Side-chain swaps in a minibinder against a DUF3145 family protein

The target is a DUF3145 family protein from Actinomycetes: MTEYSPNACLALGRIADEISAGGPSGHEFLVELGYRVAGIPRGWQAWAVLATGGRSRIRGHGFRAELFDGTGGQARHFAGTARAVTLLGEGATLWISAKVRRDSEDSPDGQLTRLAVDFAAALLDGSLPAHESGDWIRDHLCA

The starting minibinder is: SEIDEVLAYERRSPLSEEEVFFYGAYAQNLARSGRGSPAEIRRLVRRLRRLARRLGRRDTPRARAVYEAVEALLDGIQ

The two are predicted to dock like this:
Amino acid sequence: MTEYSPNACLALGRIADEISAGGPSGHEFLVELGYRVAGIPRGWQAWAVLATGGRSRIRGHGFRAELFDGTGGQARHFAGTARAVTLLGEGATLWISAKVRRDSEDSPDGQLTRLAVDFAAALLDGSLPAHESGDWIRDHLCA
Amino acid sequence: SEIDEVLAYERRSPLSEEEVFFYGAYAQNLARSGRGSPAEIRRLVRRLRRLARRLGRRDTPRARAVYEAVEALLDGIQ
């Protein structure tokens, strides 16, 4: 079920805060965020659902203007791309975005992809602790 | 088995370029993690090579790029 939010970016940040309260690892955080925001399941079905892009469980506004693509699906895009890094790594995630999905680096979707990959990589290598993830989202993504 | 479920799912509809790539990456992940029997993994790899070759015959830059990427992933499995 998709919920429209007047500020989907702040809703994304609140979900990140909620997940982080449980003290997850960076990997666990990304799995849960992808599930709650983009509907990406655990297990092998994650690979199939990610290949289709997942689905928006949150839609709406609140993202920076340069990230707006006219659809209100930025939360799904961000969380799904971040989840893909846990399975493919940074390079393959960027490659498929650029070569298969044709998201140019300058487009809103391309910029959001880069931000999602940077976010996921930082959580996975520990340079961004999970409890700081909500602030990261608000600082980098929200208007 | 999980691989049987994946093969059954794949048979239900044609896969997009993106889906073939993700399944190639999945197969590599299985092989590296030690999940699945060698025989099951070989079955999955044979099916994916067939799907990848079909993409290569489309003769578009996107399909060829996916074909080459999937072949590289599968070559790492044996």

All structures and outcomes here are computed predictions, and none has been checked by experiment.

Trial 1 swaps the binder's E to D at position 2, V to A at 6 and F to D at 21. Predicted affinity falls sharply against the parent, the best design so far. In the parent, E2 and V6 touch target W44, while F21 lies against target L88, W95 and I96. The variant has no reliable pose, but a charge probably suits that greasy patch poorly.

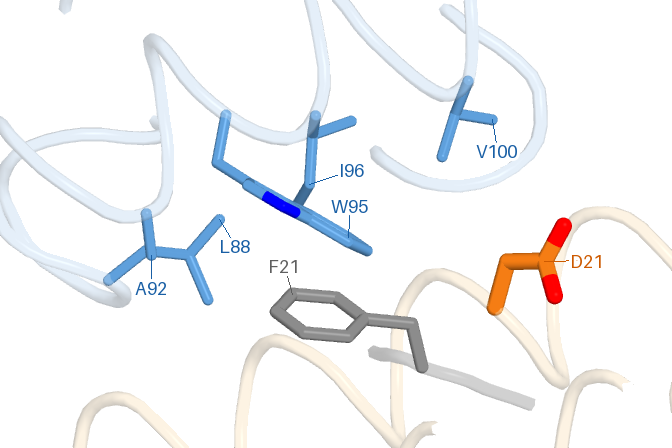
F to D at 21 near target L88, W95 and I96, with the old side chain gray, the new orange and target residues blue. In every panel, a dashed line is a polar contact in that particular model; the text goes by what most predictions agree on, which may be fewer bonds.

Trial 2 swaps E to W at position 2 and E to V at 18. Computed binding goes far down. Valine cannot keep E18's salt bridge to target R101, and tryptophan adds bulk beside target W44. With no dependable pose, either could be responsible.

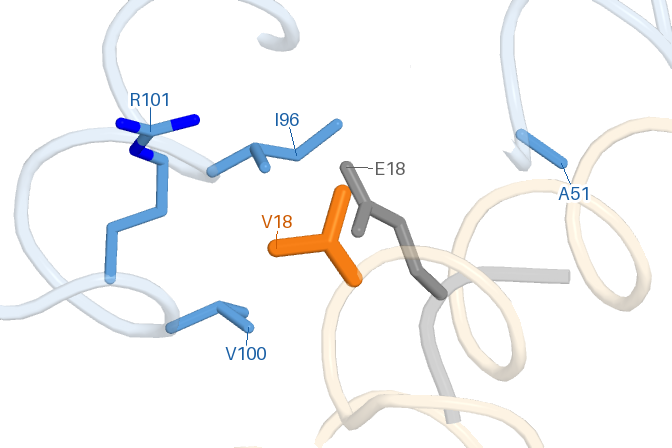
E to V at 18, beside target A51, V100 and R101.

Trial 3 makes E to N at position 5, R to E at 62 and V to Y at 66, giving a poorer predicted binder. The parent hydrogen-bonds through E5 to target W44 and through R62 to the backbone of target V100, while its V66 only grazes the target. Those bonds may be lost, though the new placement is uncertain.

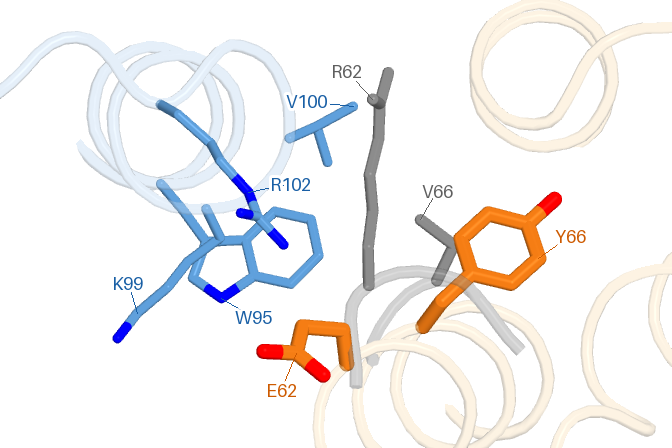
R to E at 62 and V to Y at 66, overlaid on the parent's pose near target W95 and V100.

In trial 4, F to L at position 21 and N to Y at 29 make predicted affinity fall steeply. Leucine offers less surface to the patch around target W95, and tyrosine may crowd target W47, where binder N29 rests. No trustworthy pose confirms either idea.

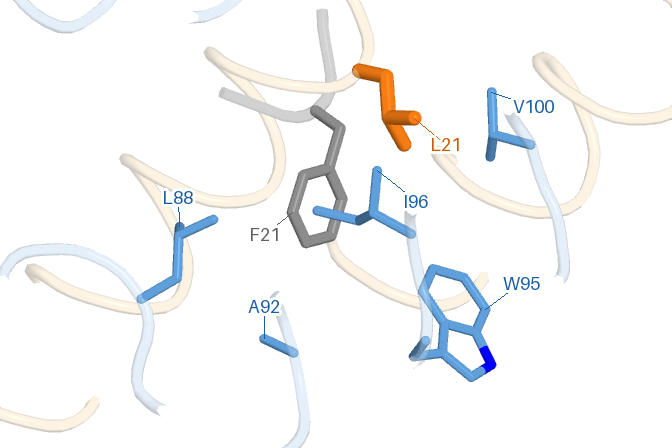
F to L at 21, among target L88, W95 and I96.

Trial 5 swaps E to V at position 2, E to Q at 5 and V to I at 66. It is predicted to bind much more weakly. Both glutamates lie on the binder's first helix against target W44. Glutamine could still hydrogen-bond, and without a settled pose the loss goes unexplained.

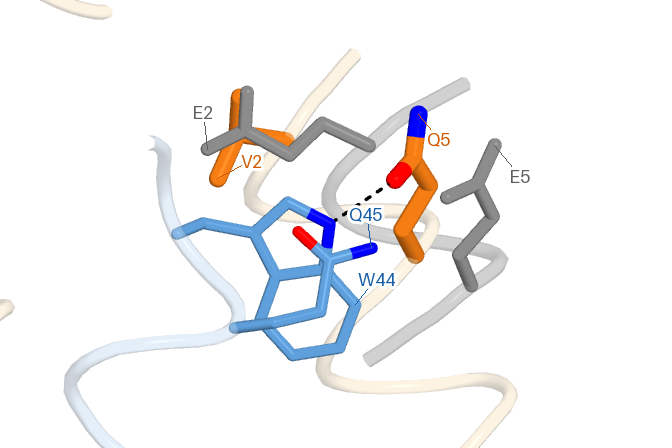
E to Q at 5 and E to V at 2, near target W44 and Q45.

Trial 6 tries E to W at position 18 and R to L at 62, and computed binding goes down heavily. Both parent residues make polar contacts around target V100 and R101. Hydrophobic replacements may fit this edge badly, but the variant cannot be placed reliably.

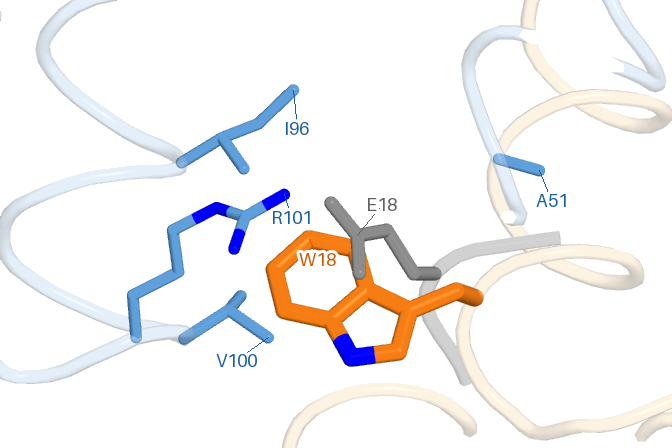
E to W at 18, beside target A51, V100 and R101.

Trial 7 combines E to L at position 18, F to I at 22 and A to V at 25 in a far poorer predicted binder. The parent's F22 nestles among target W47, L50, A51, L88 and I96. No clear pose emerges, but isoleucine probably cannot fill that pocket, and beta-branched residues may strain the binder's second helix.

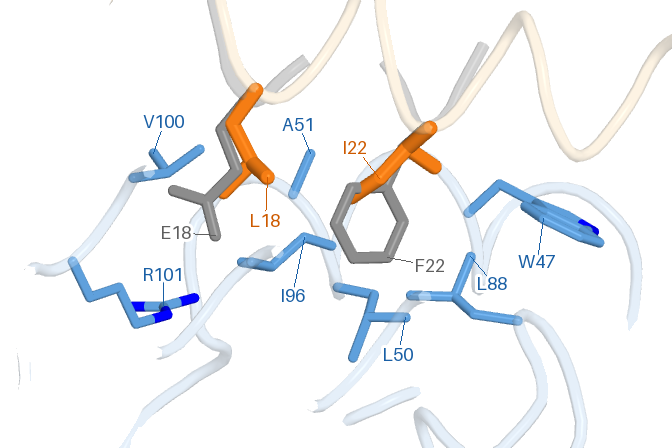
F to I at 22 and E to L at 18, with target W47, L50, I96 and R101.

Trial 8 swaps Y to D at position 9, F to Y at 21 and Y to K at 23. Predicted affinity falls a long way. Binder Y9 covers target W44 and A48, and binder Y23 also meets A48. All three swaps add polarity against nonpolar surface, a plausible cause, although the new contacts are unresolved.

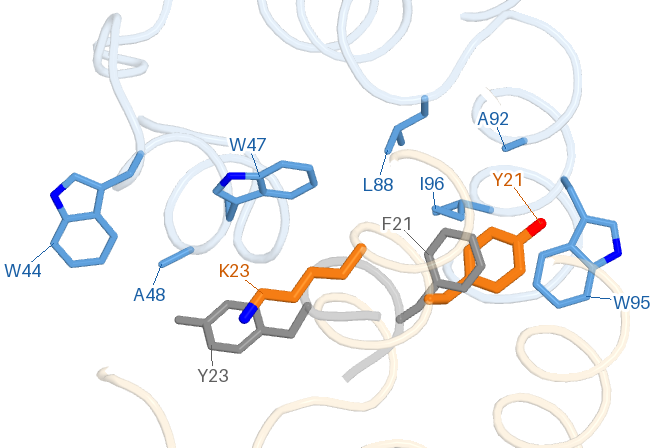
F to Y at 21 and Y to K at 23, with target W47, A48 and W95.

With F to W at position 21 and F to L at 22, trial 9 is predicted to bind far more weakly. Both parent rings touch target L88 and I96. The replacements are hydrophobic yet give no convincing pose, suggesting that shape matters here too.

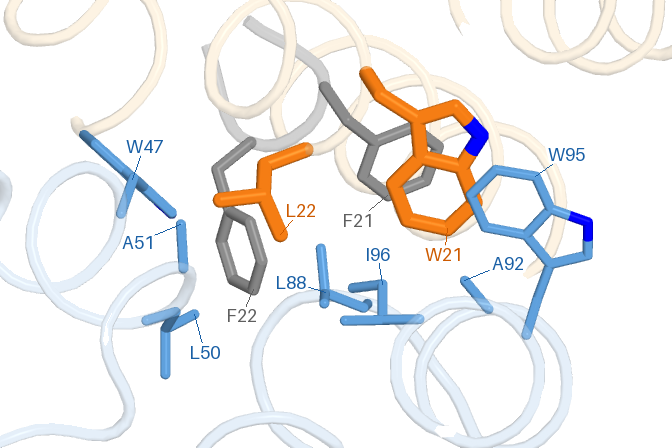
F to L at 22 and F to W at 21, among target W47, L88, W95 and I96.

Trial 10 swaps E to R at position 19 and Y to F at 23. Predicted affinity rises greatly, and both swaps carry forward. Where Y23 touched only target A48, F23 also reaches target W44 and W47, perhaps because the ring settles more easily without its hydroxyl. Binder R19 merely brushes target A51, which E19 leaned on, and binder E18 stops resting against target R101. Neither swap is tested alone, so the credit cannot be divided.

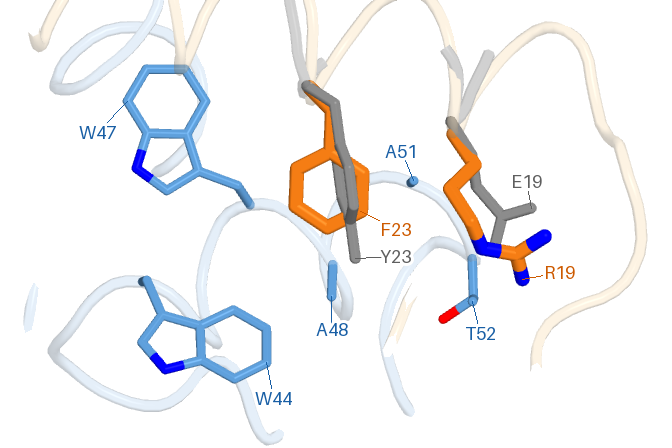
Y to F at 23 and E to R at 19, with target W44, W47, A48 and A51.

Trial 11 makes E to I at position 5, V to A at 6 and E to Q at 18. Computed binding goes down sharply. Binder I5 and A6 still touch target W44, but the hydrogen bond is gone, and binder F23 loses target W44 and W47. A new hydrogen bond from Q18 to target R101 apparently cannot compensate.

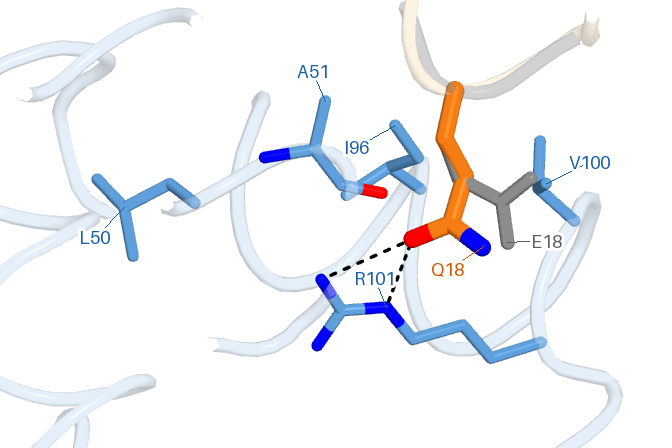
E to Q at 18, beside target A51, V100 and R101.

Trial 12 swaps E to A at position 18, F to Y at 22 and N to T at 29. It is a better predicted binder and becomes the parent. Binder Y22 keeps the neighbors F22 had, T29 still meets target W47, and A18 retains target A51 while giving up V100. These contacts do not explain the gain.

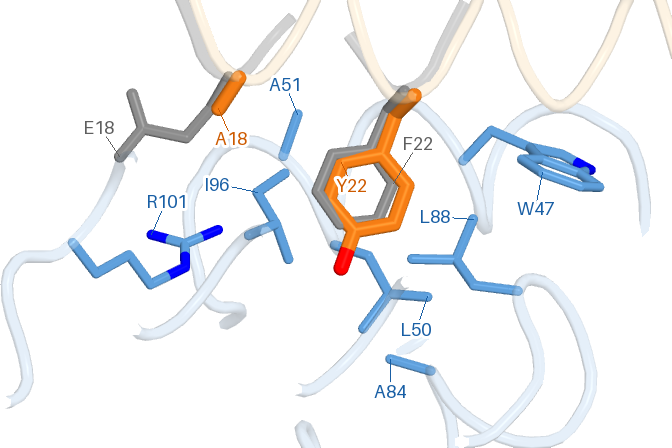
F to Y at 22 and E to A at 18, with target W47, A51, A84 and L88.

In trial 13, E to V at position 2, F to M at 21 and Y to I at 26 send computed binding far down. In this parent, F21 touches target L88, A92, W95 and I96, and Y26 spans target W44 and W47. Losing both flat rings may be the trouble, though the pose is unreliable.

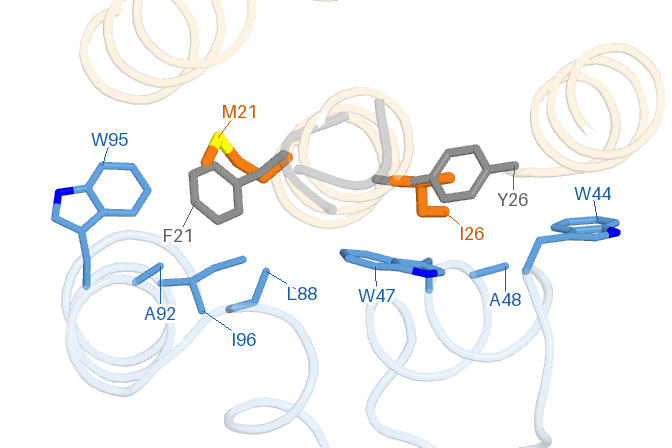
F to M at 21 and Y to I at 26, overlaid on the parent's pose near target W44, W47 and W95.

Trial 14 swaps V to E at position 6, R to K at 19 and F to P at 23. Predicted affinity falls steeply, leaving no credible pose. Proline removes the ring lying against target W44, W47 and A48 and probably distorts the second helix, while glutamate brings charge to where binder V6 met W44.

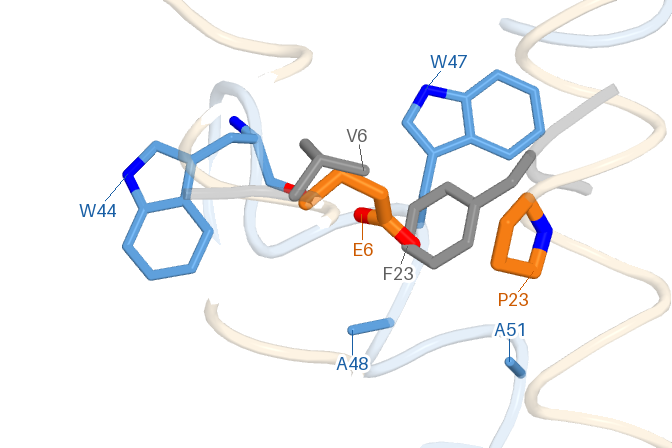
F to P at 23 and V to E at 6, near target W44, W47 and A48.

Trial 15 tries I to V at position 3, R to E at 62 and Y to H at 67. Computed binding is essentially unchanged, so the parent stays. Binder E62 turns a like-charge approach to target R102 into a salt bridge, but loses contact with target K99 and the hydrogen bond to V100's backbone. These effects may cancel. Binder E17 and V66 gain contacts with target V100 and W95 respectively, while positions 3 and 67 make no lasting contact.

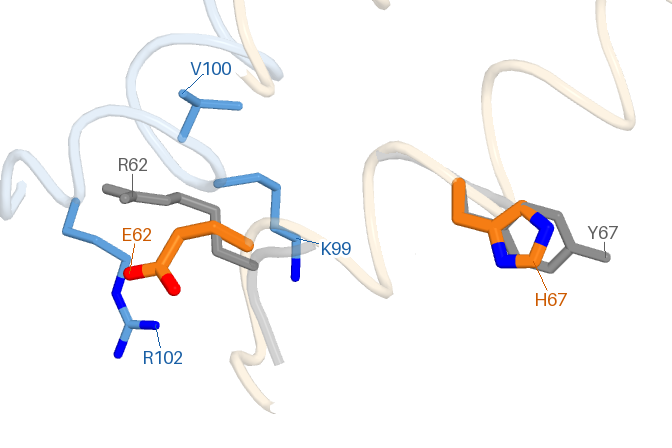
R to E at 62 and Y to H at 67, with target K99, V100 and R102.

Trial 16, with E to Q at position 5, F to A at 21 and F to E at 23, is a much poorer predicted binder. Its placement is uncertain, but removing the rings that face target W95 and W47 likely leaves both hydrophobic patches poorly covered.

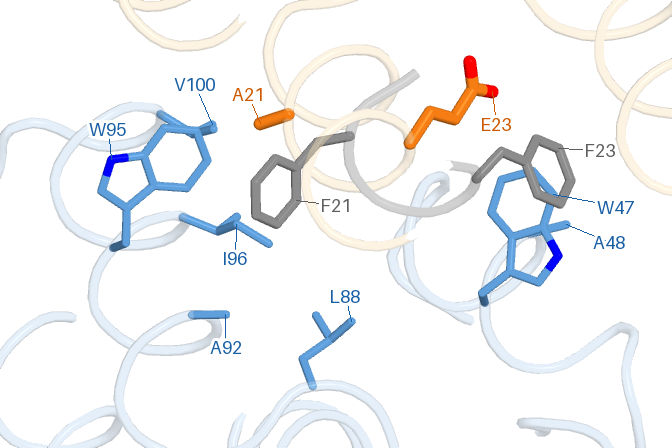
F to A at 21 and F to E at 23, with target W47, L88 and W95.

Trial 17 swaps A to E at position 18 and G to A at 24. Predicted affinity holds about level, and the parent is kept. Binder E18 regains target V100 and binder R19 settles against target A51, but F23 loses target W44. Position 24 has no steady contact either way. Glutamate at 18 seems dispensable in this background.

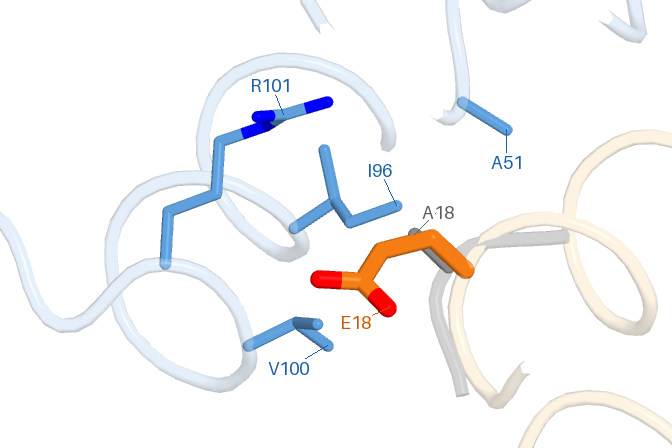
A to E at 18, beside target A51, V100 and R101.

Trial 18 makes E to V at position 5, F to I at 21 and A to T at 25. The variant is predicted to bind much more weakly and has no well-defined pose. Valine cannot keep E5's hydrogen bond to target W44, isoleucine lacks F21's broad face, and threonine may crowd target W47.

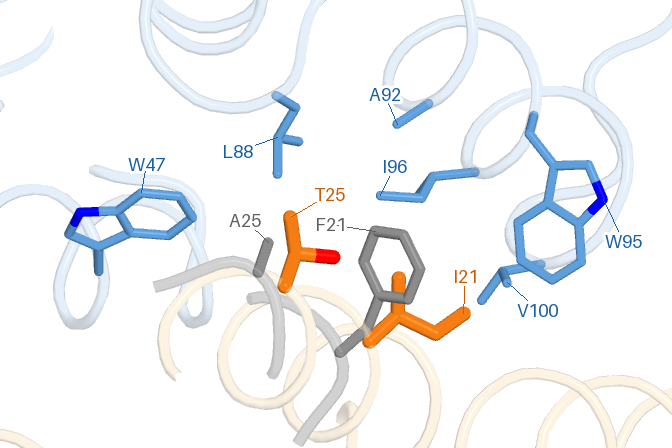
F to I at 21 and A to T at 25, with target W47, L88, W95 and I96.

The best design overall comes from trial 12 and is predicted to bind far more tightly than the start. It carries A18, R19, Y22, F23 and T29, all on the second helix: SEIDEVLAYERRSPLSEARVFYFGAYAQTLARSGRGSPAEIRRLVRRLRRLARRLGRRDTPRARAVYEAVEALLDGIQ

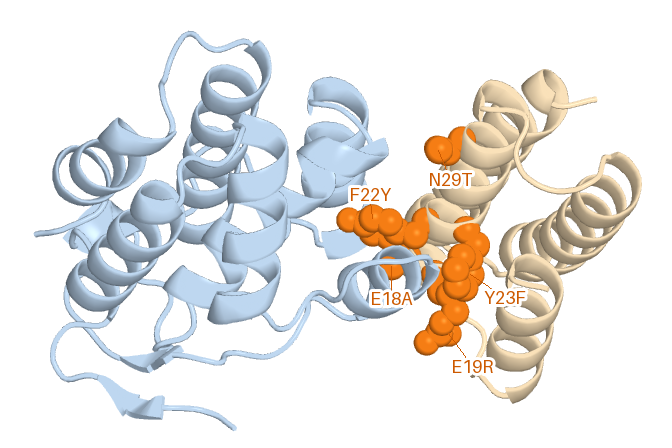
The final complex, with the target pale blue, the binder pale orange and side chains changed from the start as orange spheres.

The predictions favor a binder whose second helix lays aromatic rings across the target's hydrophobic surface. That means phenylalanine at 21 against target L88, A92, W95 and I96, tyrosine or phenylalanine at 22 among target W47, L50, A51, L88 and I96, and F23 and Y26 against target W44 and W47. Small residues, A25 and T29, sit beside target W47. On the first helix, E2, E5, V6 and Y9 surround target W44, with E5 supplying a hydrogen bond. On the fourth, A65 and A69 rest against target W95.

The polar edge looks more forgiving: alanine or glutamate serves at binder position 18 and arginine or glutamate at 62, and variants that add polar bonds to target R101 or R102 show no net predicted gain. The predictions argue against replacing the central rings with charged, aliphatic or helix-breaking residues. Every variant that alters binder F21 or E5 is a poorer predicted binder, so both are worth keeping, though those swaps always come with others.